Substitutions in a nanobody modelled against a bacterial cupin protein

The starting design was a nanobody (VHH) of 126 residues, and it had no well-defined position on its target, a bacterial (S)-ureidoglycine aminohydrolase cupin domain-containing protein. All structures and binding effects described here were estimates from structure prediction, not measurements.

The target sequence was: MNVKIPSVAGAANIDLKPIGQRDGADQGDPQVSAHTISNDGSIHVGVWECTPGGWPIVDRGDTEVASIVSGKGVITDADGAEQALVPGSVVTLPKGWSGRWDITETLRKVYVIVA

The starting nanobody sequence was: EVQLVESGGGLVQAGDSLRLSCTASGRTFGIYAAAWFRQAPGKEREFVSVIRLRKGSTDYADSVRGRFSISADSAKNTVYLQMNSLKPEDTAVYYCAVDLINRGVRASNVNGYDHWGQGTQVTVSS

Predicted complex (target, then binder):
């Protein structure tokens, strides 16, 4: 049996399915769109886009690695440390992490989530 | 691919209890959340309850809070909805749904779910 290689060409430009408002938003009215590249239950890979707004994260339930394709934002840790999100940024949000996202220009990321 | 089968529906009297089951088969590893929705004739599908399987947290629509309880048995790949103090307005087809991705949208948003069961009828007579 041959192993398939799920892929997408040009993640910056593919059409994404509109999903709706980001849950828990306390700033703006951020709207989410997404596309799943692969999900075998253990590792989930996709493309995600969200319009400006902000929301907290409390006790993240999984680990995410994300590469920012376009847009701008900031990740703020629970103790106030900030990381800018710009095209080319790579961030790891480990399981258990608390903090917040604040998006200032519609942001698209390619992400990997490990259960 | 995930397949979902609901069971446990039926005809009951107001005040009675029912327990619905939703059993997942196929690729069942990695389910983020499972939810129940219901649809009465001529109405839109509405949120009933969700369980977030990695944290175990639950939430409910206001109309059922205190009467319904959602739970999961991961060993059986099954999610349950215990429905107590049933009312005629609870009459609907009940659907289970699973979120494989965690898109970060509200649990009540039907677009946040990847797979749906075919539904089980619950009818509550007065």
């Amino acid at each position: 049996m041959n192993v398939k290689i799920p892929s997408v060409a040009g993640a910056a430009n593919i059409d994404l399915k509109p999903i709706g408002q980001r849950d828990g938003a306390d700033q703006g009215d951020p709207q989410v769109s997404a596309h799943t590249i692969s999900n075998d239950g253990s590792i989930h890979v996709g493309v995600w886009e969200c319009t400006p707004g902000g929301w907290p994260i409390v006790d993240r339930g999984d680990t995410e690695v994300a590469s920012i394709v376009s847009g701008k934002g900031v990740i703020t840790d629970a103790d106030g440390a900030e990381q800018a999100l710009v095209p080319g940024s790579v961030v790891t949000l480990p399981k258990g992490w608390s903090g917040r996202w604040d998006i200032t220009e519609t942001l698209r990321k390619v992400y990997v989530i490990v259960a | 691919e995930v397949q979902l089968v609901e069971s446990g529906g039926g005809l009951v009297q107001a005040g009675d209890s029912l327990r619905l089951s939703c059993t997942a088969s196929g690729r069942t590893f990695g389910i983020y959340a499972a939810a129940w929705f219901r649809q009465a004739p001529g109405k839109e599908r509405e949120f009933v309850s969700v369980i977030r399987l990695r944290k175990g947290s639950t939430d409910y629509a206001d109309s059922v809070r205190g009467r319904f309880s959602i739970s999961a048995d991961s060993a059986k790949n099954t999610v349950y909805l215990q429905m107590n103090s049933l009312k005629p307005e609870d009459t609907a087809v009940y659907y289970c749904a699973v979120d494989l991705i965690n898109r970060g949208v509200r649990a009540s948003n039907v677009n946040g779910y990847d797979h749906w069961g075919q539904g089980t009828q619950v009818t509550v007579s007065s």

Residues were numbered sequentially along each chain, without an antibody numbering scheme. Each mutant was built on, and compared with, the best design up to that point, called the parent sequence.

The Asn111→Asp mutant, in the binder's CDR3, ranked worse than the starting design. The substitution replaced a neutral amide with a carboxylate of similar size. Neither version could be placed reliably on the target, so no contact could explain the difference.

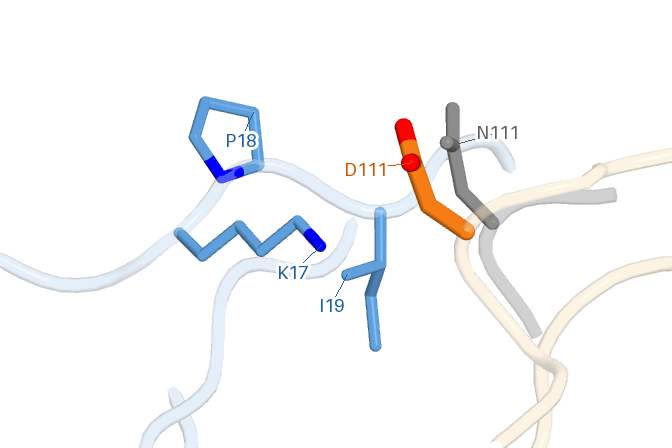
Asn111→Asp near target Lys17, Pro18 and Ile19, with the old side chain in gray, the new one in orange and target residues in blue. The close-ups each come from a single predicted structure, whose polar contacts are dashed; the text counts only contacts that most of the models share.

Gly30→Glu/Arg54→Glu, spanning CDR1 and CDR2, also scored below the parent sequence. It added acidic side chains to both loops and removed a basic one. The binding mode remained uncertain, and the effects of the two substitutions could not be separated.

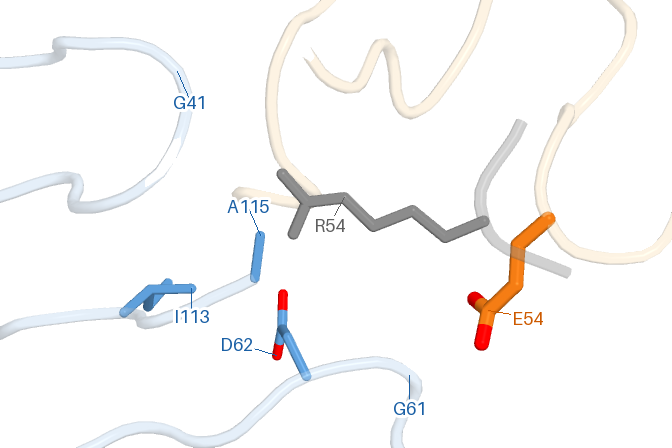
The Arg54→Glu substitution near target Gly41, Gly61, Asp62, Ile113 and Ala115.

Arg106→Lys, in CDR3, ranked better and became the parent sequence. The nanobody now adopted a defined orientation, with Lys106 resting against target Asp23. Lysine kept the positive charge in a slimmer side chain, which plausibly suited this acidic loop residue, although the uncertain earlier placement left it unclear why arginine had fared worse.

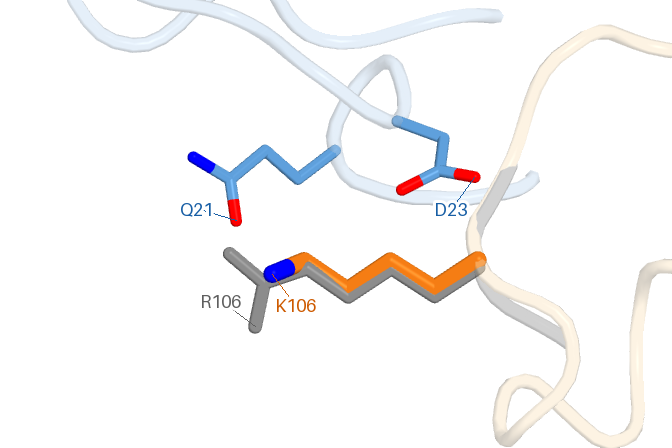
Arg106→Lys beside target Gln21 and Asp23.

The CDR2 mutant Arg54→Phe was predicted to bind far more weakly. In the parent sequence, Arg54 formed a salt bridge with target Asp62. A phenyl ring could offer that carboxylate neither a charge nor a hydrogen bond, and the complex lost its defined arrangement. The ion pair may have helped to anchor the nanobody at this stage.

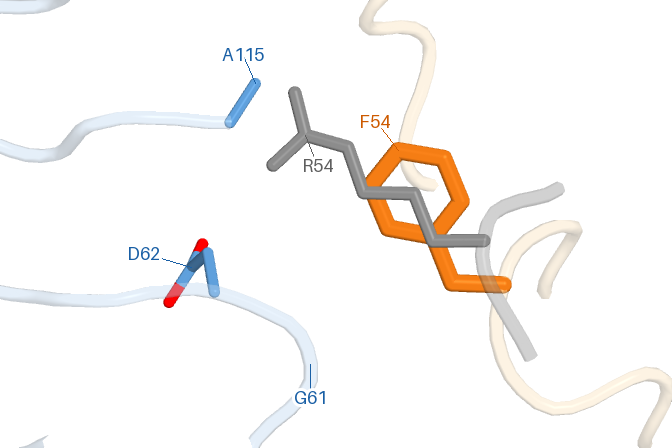
Arg54→Phe near target Gly61, Asp62 and Ala115.

Ile101→Asn, in CDR3, ranked far better and was carried forward. Isoleucine had simply packed against target Asn39 and His44. Asparagine hydrogen-bonded to both and to target Thr36, while staying in close contact with Thr36 and His44. An amide can both donate and accept hydrogen bonds, and so probably matched this polar patch better than a hydrocarbon. Elsewhere, binder Arg103 gained a hydrogen bond to Thr36 and left target Ile19, and binder Arg27 lost its bond to the Asn39 backbone.

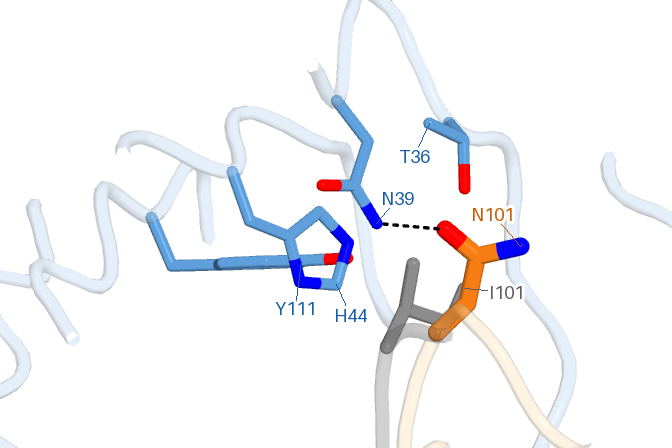
Ile101→Asn among target Thr36, Asn39, His44 and Tyr111.

The CDR1 double mutant Phe29→His/Tyr32→Met scored far below the new parent sequence. Phe29 had lain against target Gly41 and Ser42, and Tyr32 had hydrogen-bonded to target His44 and Asp62. Histidine made the first position smaller and more polar, methionine removed the hydroxyl from the second, and the nanobody could no longer be positioned with confidence. Either change, or both, could have been responsible.

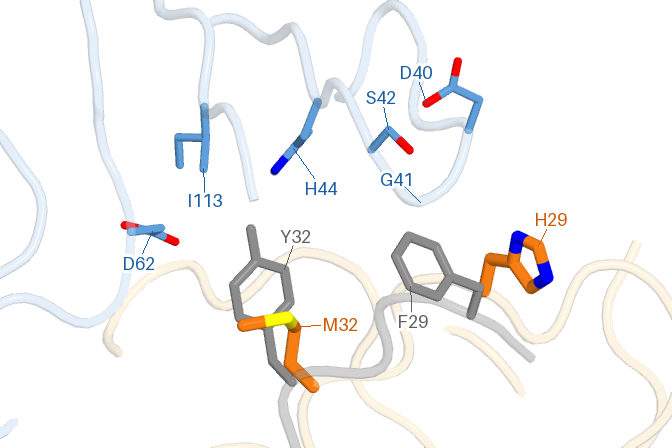
Phe29→His/Tyr32→Met near target Gly41, Ser42, His44 and Asp62.

Gly104→Lys, in CDR3, ranked about level with the parent sequence and was not kept. The glycine backbone had hydrogen-bonded to target Arg22 and to the backbone of Asp23. Lysine retained the Asp23 bond and packed against Arg22, but brought its positive charge close to target Arg22 and Arg60. Binder Arg103 gained contacts with target Ile19 and Tyr111, whereas the Arg54 salt bridge, a bond from binder Lys55 to the target Val58 backbone and the packing of Asn101 on Thr36 disappeared. Gains and losses apparently cancelled.

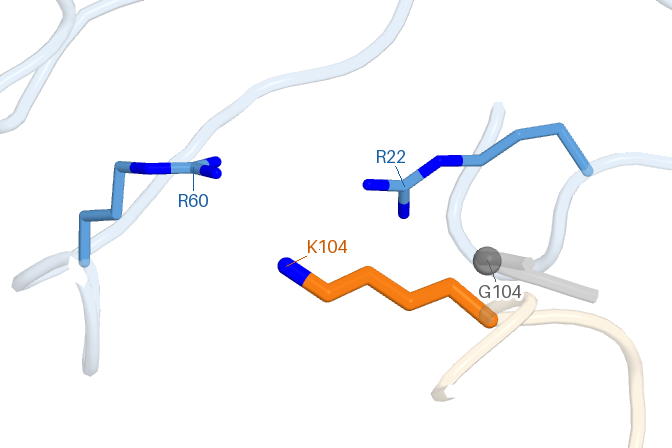
Gly104→Lys beside target Arg22 and Arg60.

With Arg103→Lys, also in CDR3, predicted binding was weaker. Arginine had packed on target Ala34 and hydrogen-bonded to Thr36, with a backbone bond to Trp48, whereas lysine only lay against Ile19. In CDR1, Tyr32 gained packing on target His44 and Phe29 lost contact with Ser42. Positive charge alone was evidently insufficient at position 103, and the fit against the strand bearing Ala34 may have mattered more.

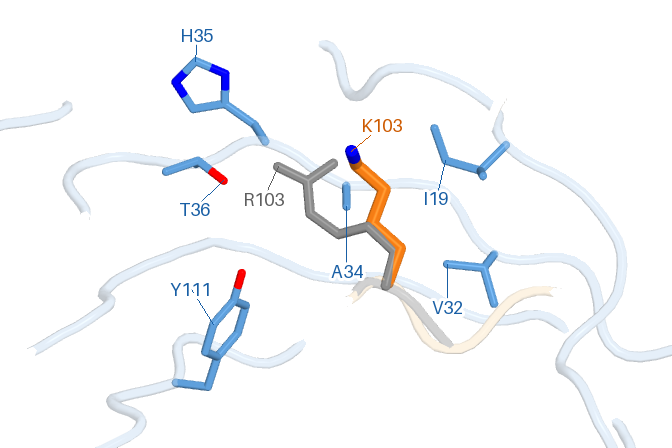
Arg103→Lys near target Ile19, Ala34 and Thr36.

Asn109→Asp, further along CDR3, ranked far worse. Asparagine had donated a hydrogen bond to the backbone of target Ile19, while aspartate merely grazed Ile19, Gly20 and Gln21. Renewed contacts from binder Arg27 to the Asn39 backbone and from Arg103 to Ile19 did not compensate. The likely cost was a negative charge held near backbone carbonyls and a hydrophobic side chain, with no partner of its own.

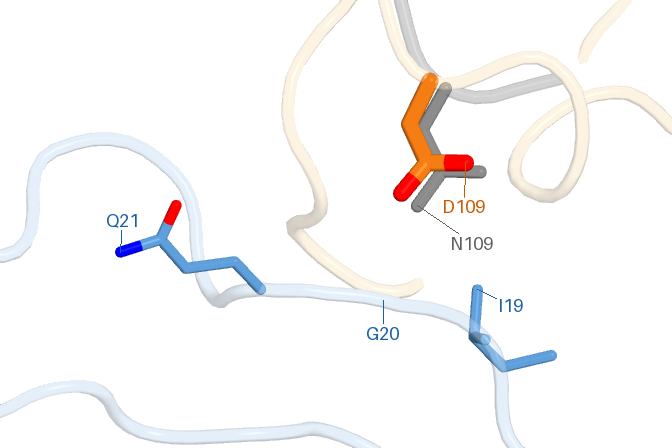
Asn109→Asp alongside target Ile19, Gly20 and Gln21.

The Arg54→His mutant scored below the parent sequence. The salt bridge to target Asp62 was lost and histidine made no lasting contact, although binder Arg27 regained its bond to the Asn39 backbone. Shorter and mostly uncharged at neutral pH, histidine was presumably, like phenylalanine, a poor partner for the aspartate.

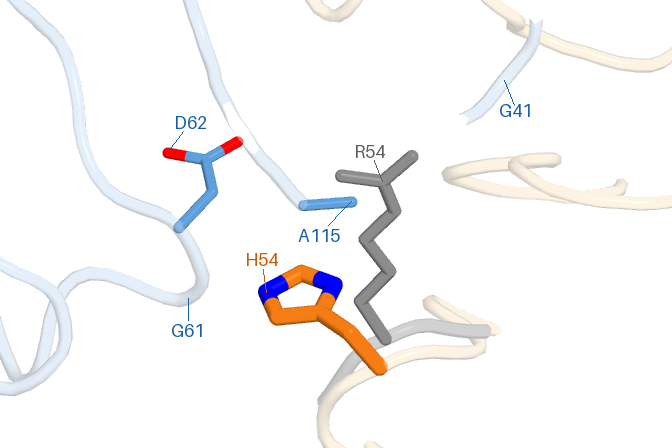
Arg54→His near target Gly41, Gly61, Asp62 and Ala115.

Asn109→Ala was predicted to bind more tightly and became the parent sequence. Alanine gave up the hydrogen bond to the target Ile19 backbone and only brushed Ile19 and Gly20. However, binder Lys106 now packed on target Gln21 and formed a backbone-to-backbone hydrogen bond with it, and Arg103 packed on Ile19. A small neutral residue may have let the loop settle closer to this strand. The result also suggested that aspartate had suffered from its charge more than from the missing bond.

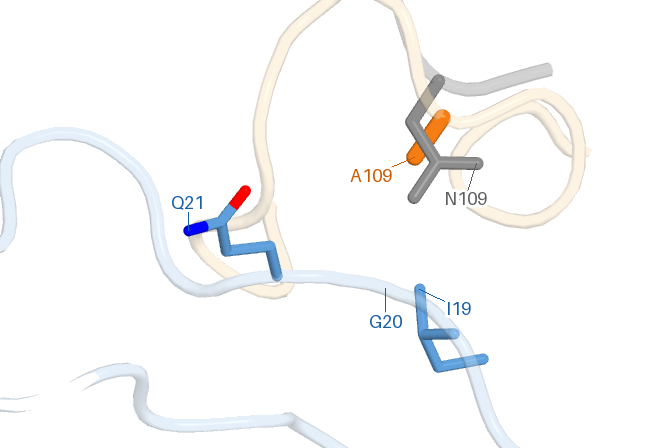
Asn109→Ala alongside target Ile19, Gly20 and Gln21.

The reversion Asn101→Ile ranked worse. Isoleucine packed against target Thr36, Asn39 and His44 but made none of asparagine's hydrogen bonds to them. Also lost were a salt bridge from binder Arg52 to target Asp23, a bond from the binder Leu100 backbone to Asn39, and the packing of Arg103 on Ala34. Asn101 therefore seemed to help hold its surroundings in register.

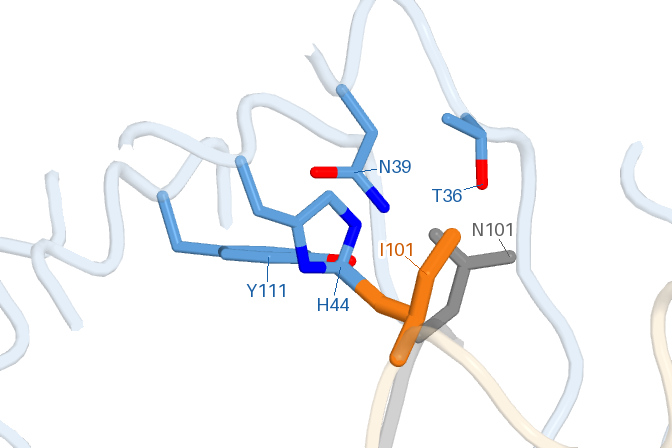
Asn101→Ile among target Thr36, Asn39, His44 and Tyr111.

Asn101→Phe likewise scored below the parent sequence. The ring covered the same polar residues and reached target Tyr111, but the hydrogen bonds vanished, along with the same Arg52, Leu100 and Arg103 contacts. Extra nonpolar surface apparently could not replace the amide.

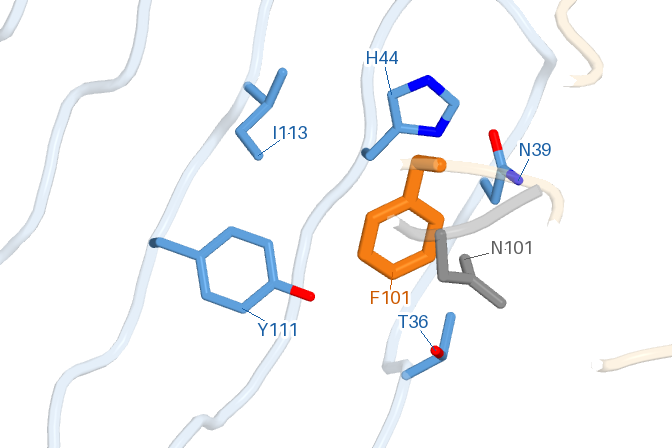
Asn101→Phe among target Thr36, Asn39, His44, Tyr111 and Ile113.

For Val105→Asn, in CDR3, predicted binding was far weaker. Valine had nestled against target Ile19, Gly20, Gln21 and Val32, and asparagine retained only the Ile19 contact. This largely nonpolar site probably favored a compact hydrophobic group, since an amide would have to shed water there without gaining hydrogen bonds in return.

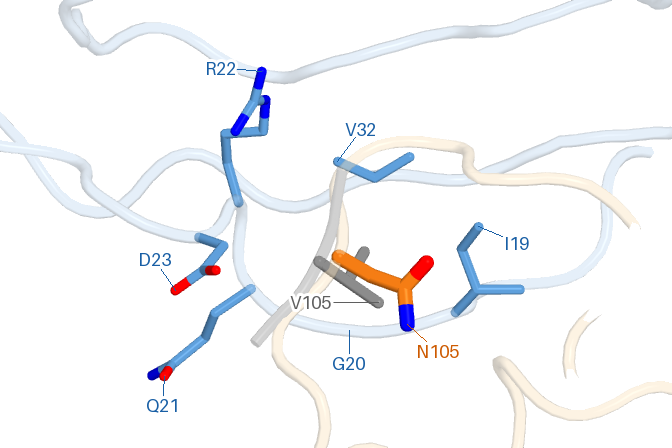
Val105→Asn near target Ile19, Gly20, Gln21 and Val32.

Arg103→Leu/Gly104→Lys ranked better and was adopted as the parent sequence. Leucine preserved the packing on target Ile19 and Ala34, while the bonds from position 103 to Thr36 and Trp48 were lost. Lys104 again traded glycine's bond to Arg22 for packing against it, kept the Asp23 backbone bond, and sat near the like charges of Arg22 and Arg60. Leucine plausibly suited the hydrophobic surface, and removing the arginine may have made the neighboring lysine easier to accommodate. Gly104→Lys alone had been neutral in an earlier parent sequence, but Arg103→Leu was never tested alone, so the gain belonged to the pair.

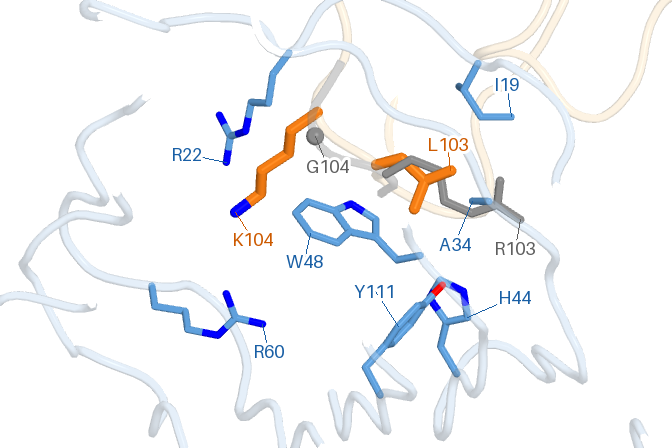
Arg103→Leu/Gly104→Lys near target Ile19, Arg22, Ala34, Trp48 and Arg60.

Arg27→Gln/Ala109→Ile, in CDR1 and CDR3, scored far below the parent sequence. The hydrogen bond from position 27 moved from the backbone of target Asn39 to that of Asp40. Isoleucine packed on target Gly20 and Gln21, where alanine had only lightly touched the strand, and binder Lys106 gained a hydrogen bond to Gln21. These contacts did not explain the decline. Crowding at position 109 and loss of the charge at position 27 were both possible, but neither was isolated.

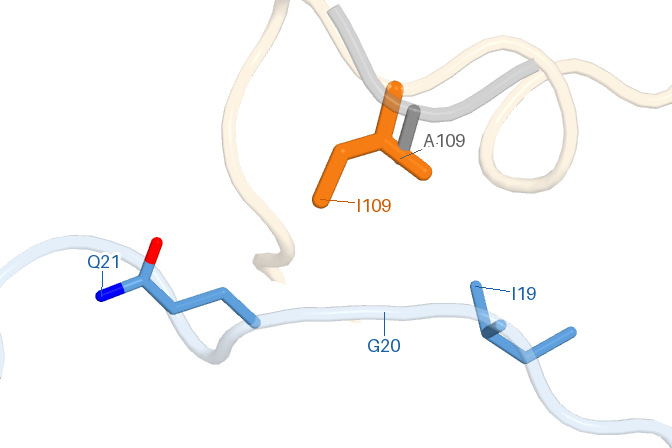
The Ala109→Ile substitution alongside target Ile19, Gly20 and Gln21.

The best design overall was thus Ile101→Asn/Arg103→Leu/Gly104→Lys/Arg106→Lys/Asn109→Ala, with every substitution in CDR3. It ranked far better than the starting design, and its interface was predicted with confidence.

Its sequence was: EVQLVESGGGLVQAGDSLRLSCTASGRTFGIYAAAWFRQAPGKEREFVSVIRLRKGSTDYADSVRGRFSISADSAKNTVYLQMNSLKPEDTAVYYCAVDLNNLKVKASAVNGYDHWGQGTQVTVSS

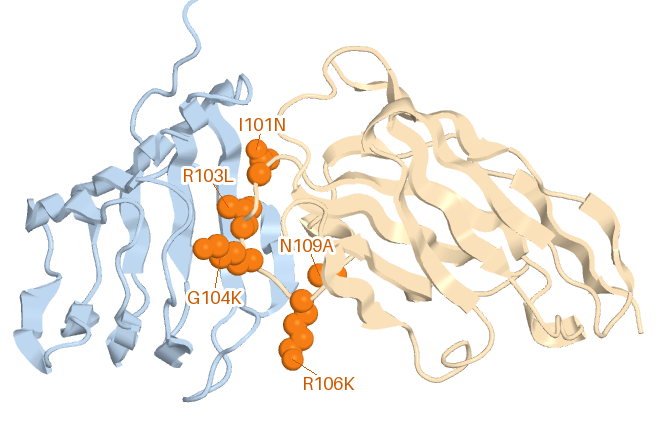
The whole final complex, with the target in pale blue, the binder in pale orange and side chains that differ from the start as orange spheres.

The predictions favored a binder whose CDR3 matched both a polar and a hydrophobic patch. At the polar patch of target Thr36, Asn39 and His44, they favored a small hydrogen-bonding amide at binder position 101, supported by backbone bonding from Leu100 to Asn39. At the hydrophobic patch of target Ile19, Val32 and Ala34, they favored valine at 105 and, in combination with Lys104, leucine at 103. The backbones of Lys104 and Lys106 paired with target Asp23 and Gln21, and lysine outranked arginine at 106. Position 109 did best small and neutral, while binder Asn111 lay against target Lys17 and Ile19 and bonded to the Pro18 backbone. From CDR1, Arg27 and Phe29 met target Asn39 and Gly41. Arginine was also preferred at 54, although its salt bridge to target Asp62 was not among the final contacts.

The changes the predictions disfavored were nonpolar residues at 101, lysine at 103, a polar amide at 105, aspartate at 109 or 111, aromatic rings at 54, and the joint replacement of Phe29 and Tyr32 or of Arg27 and Ala109. No mutant that added an acidic residue ranked better, and extra contacts were no guarantee of tighter predicted binding.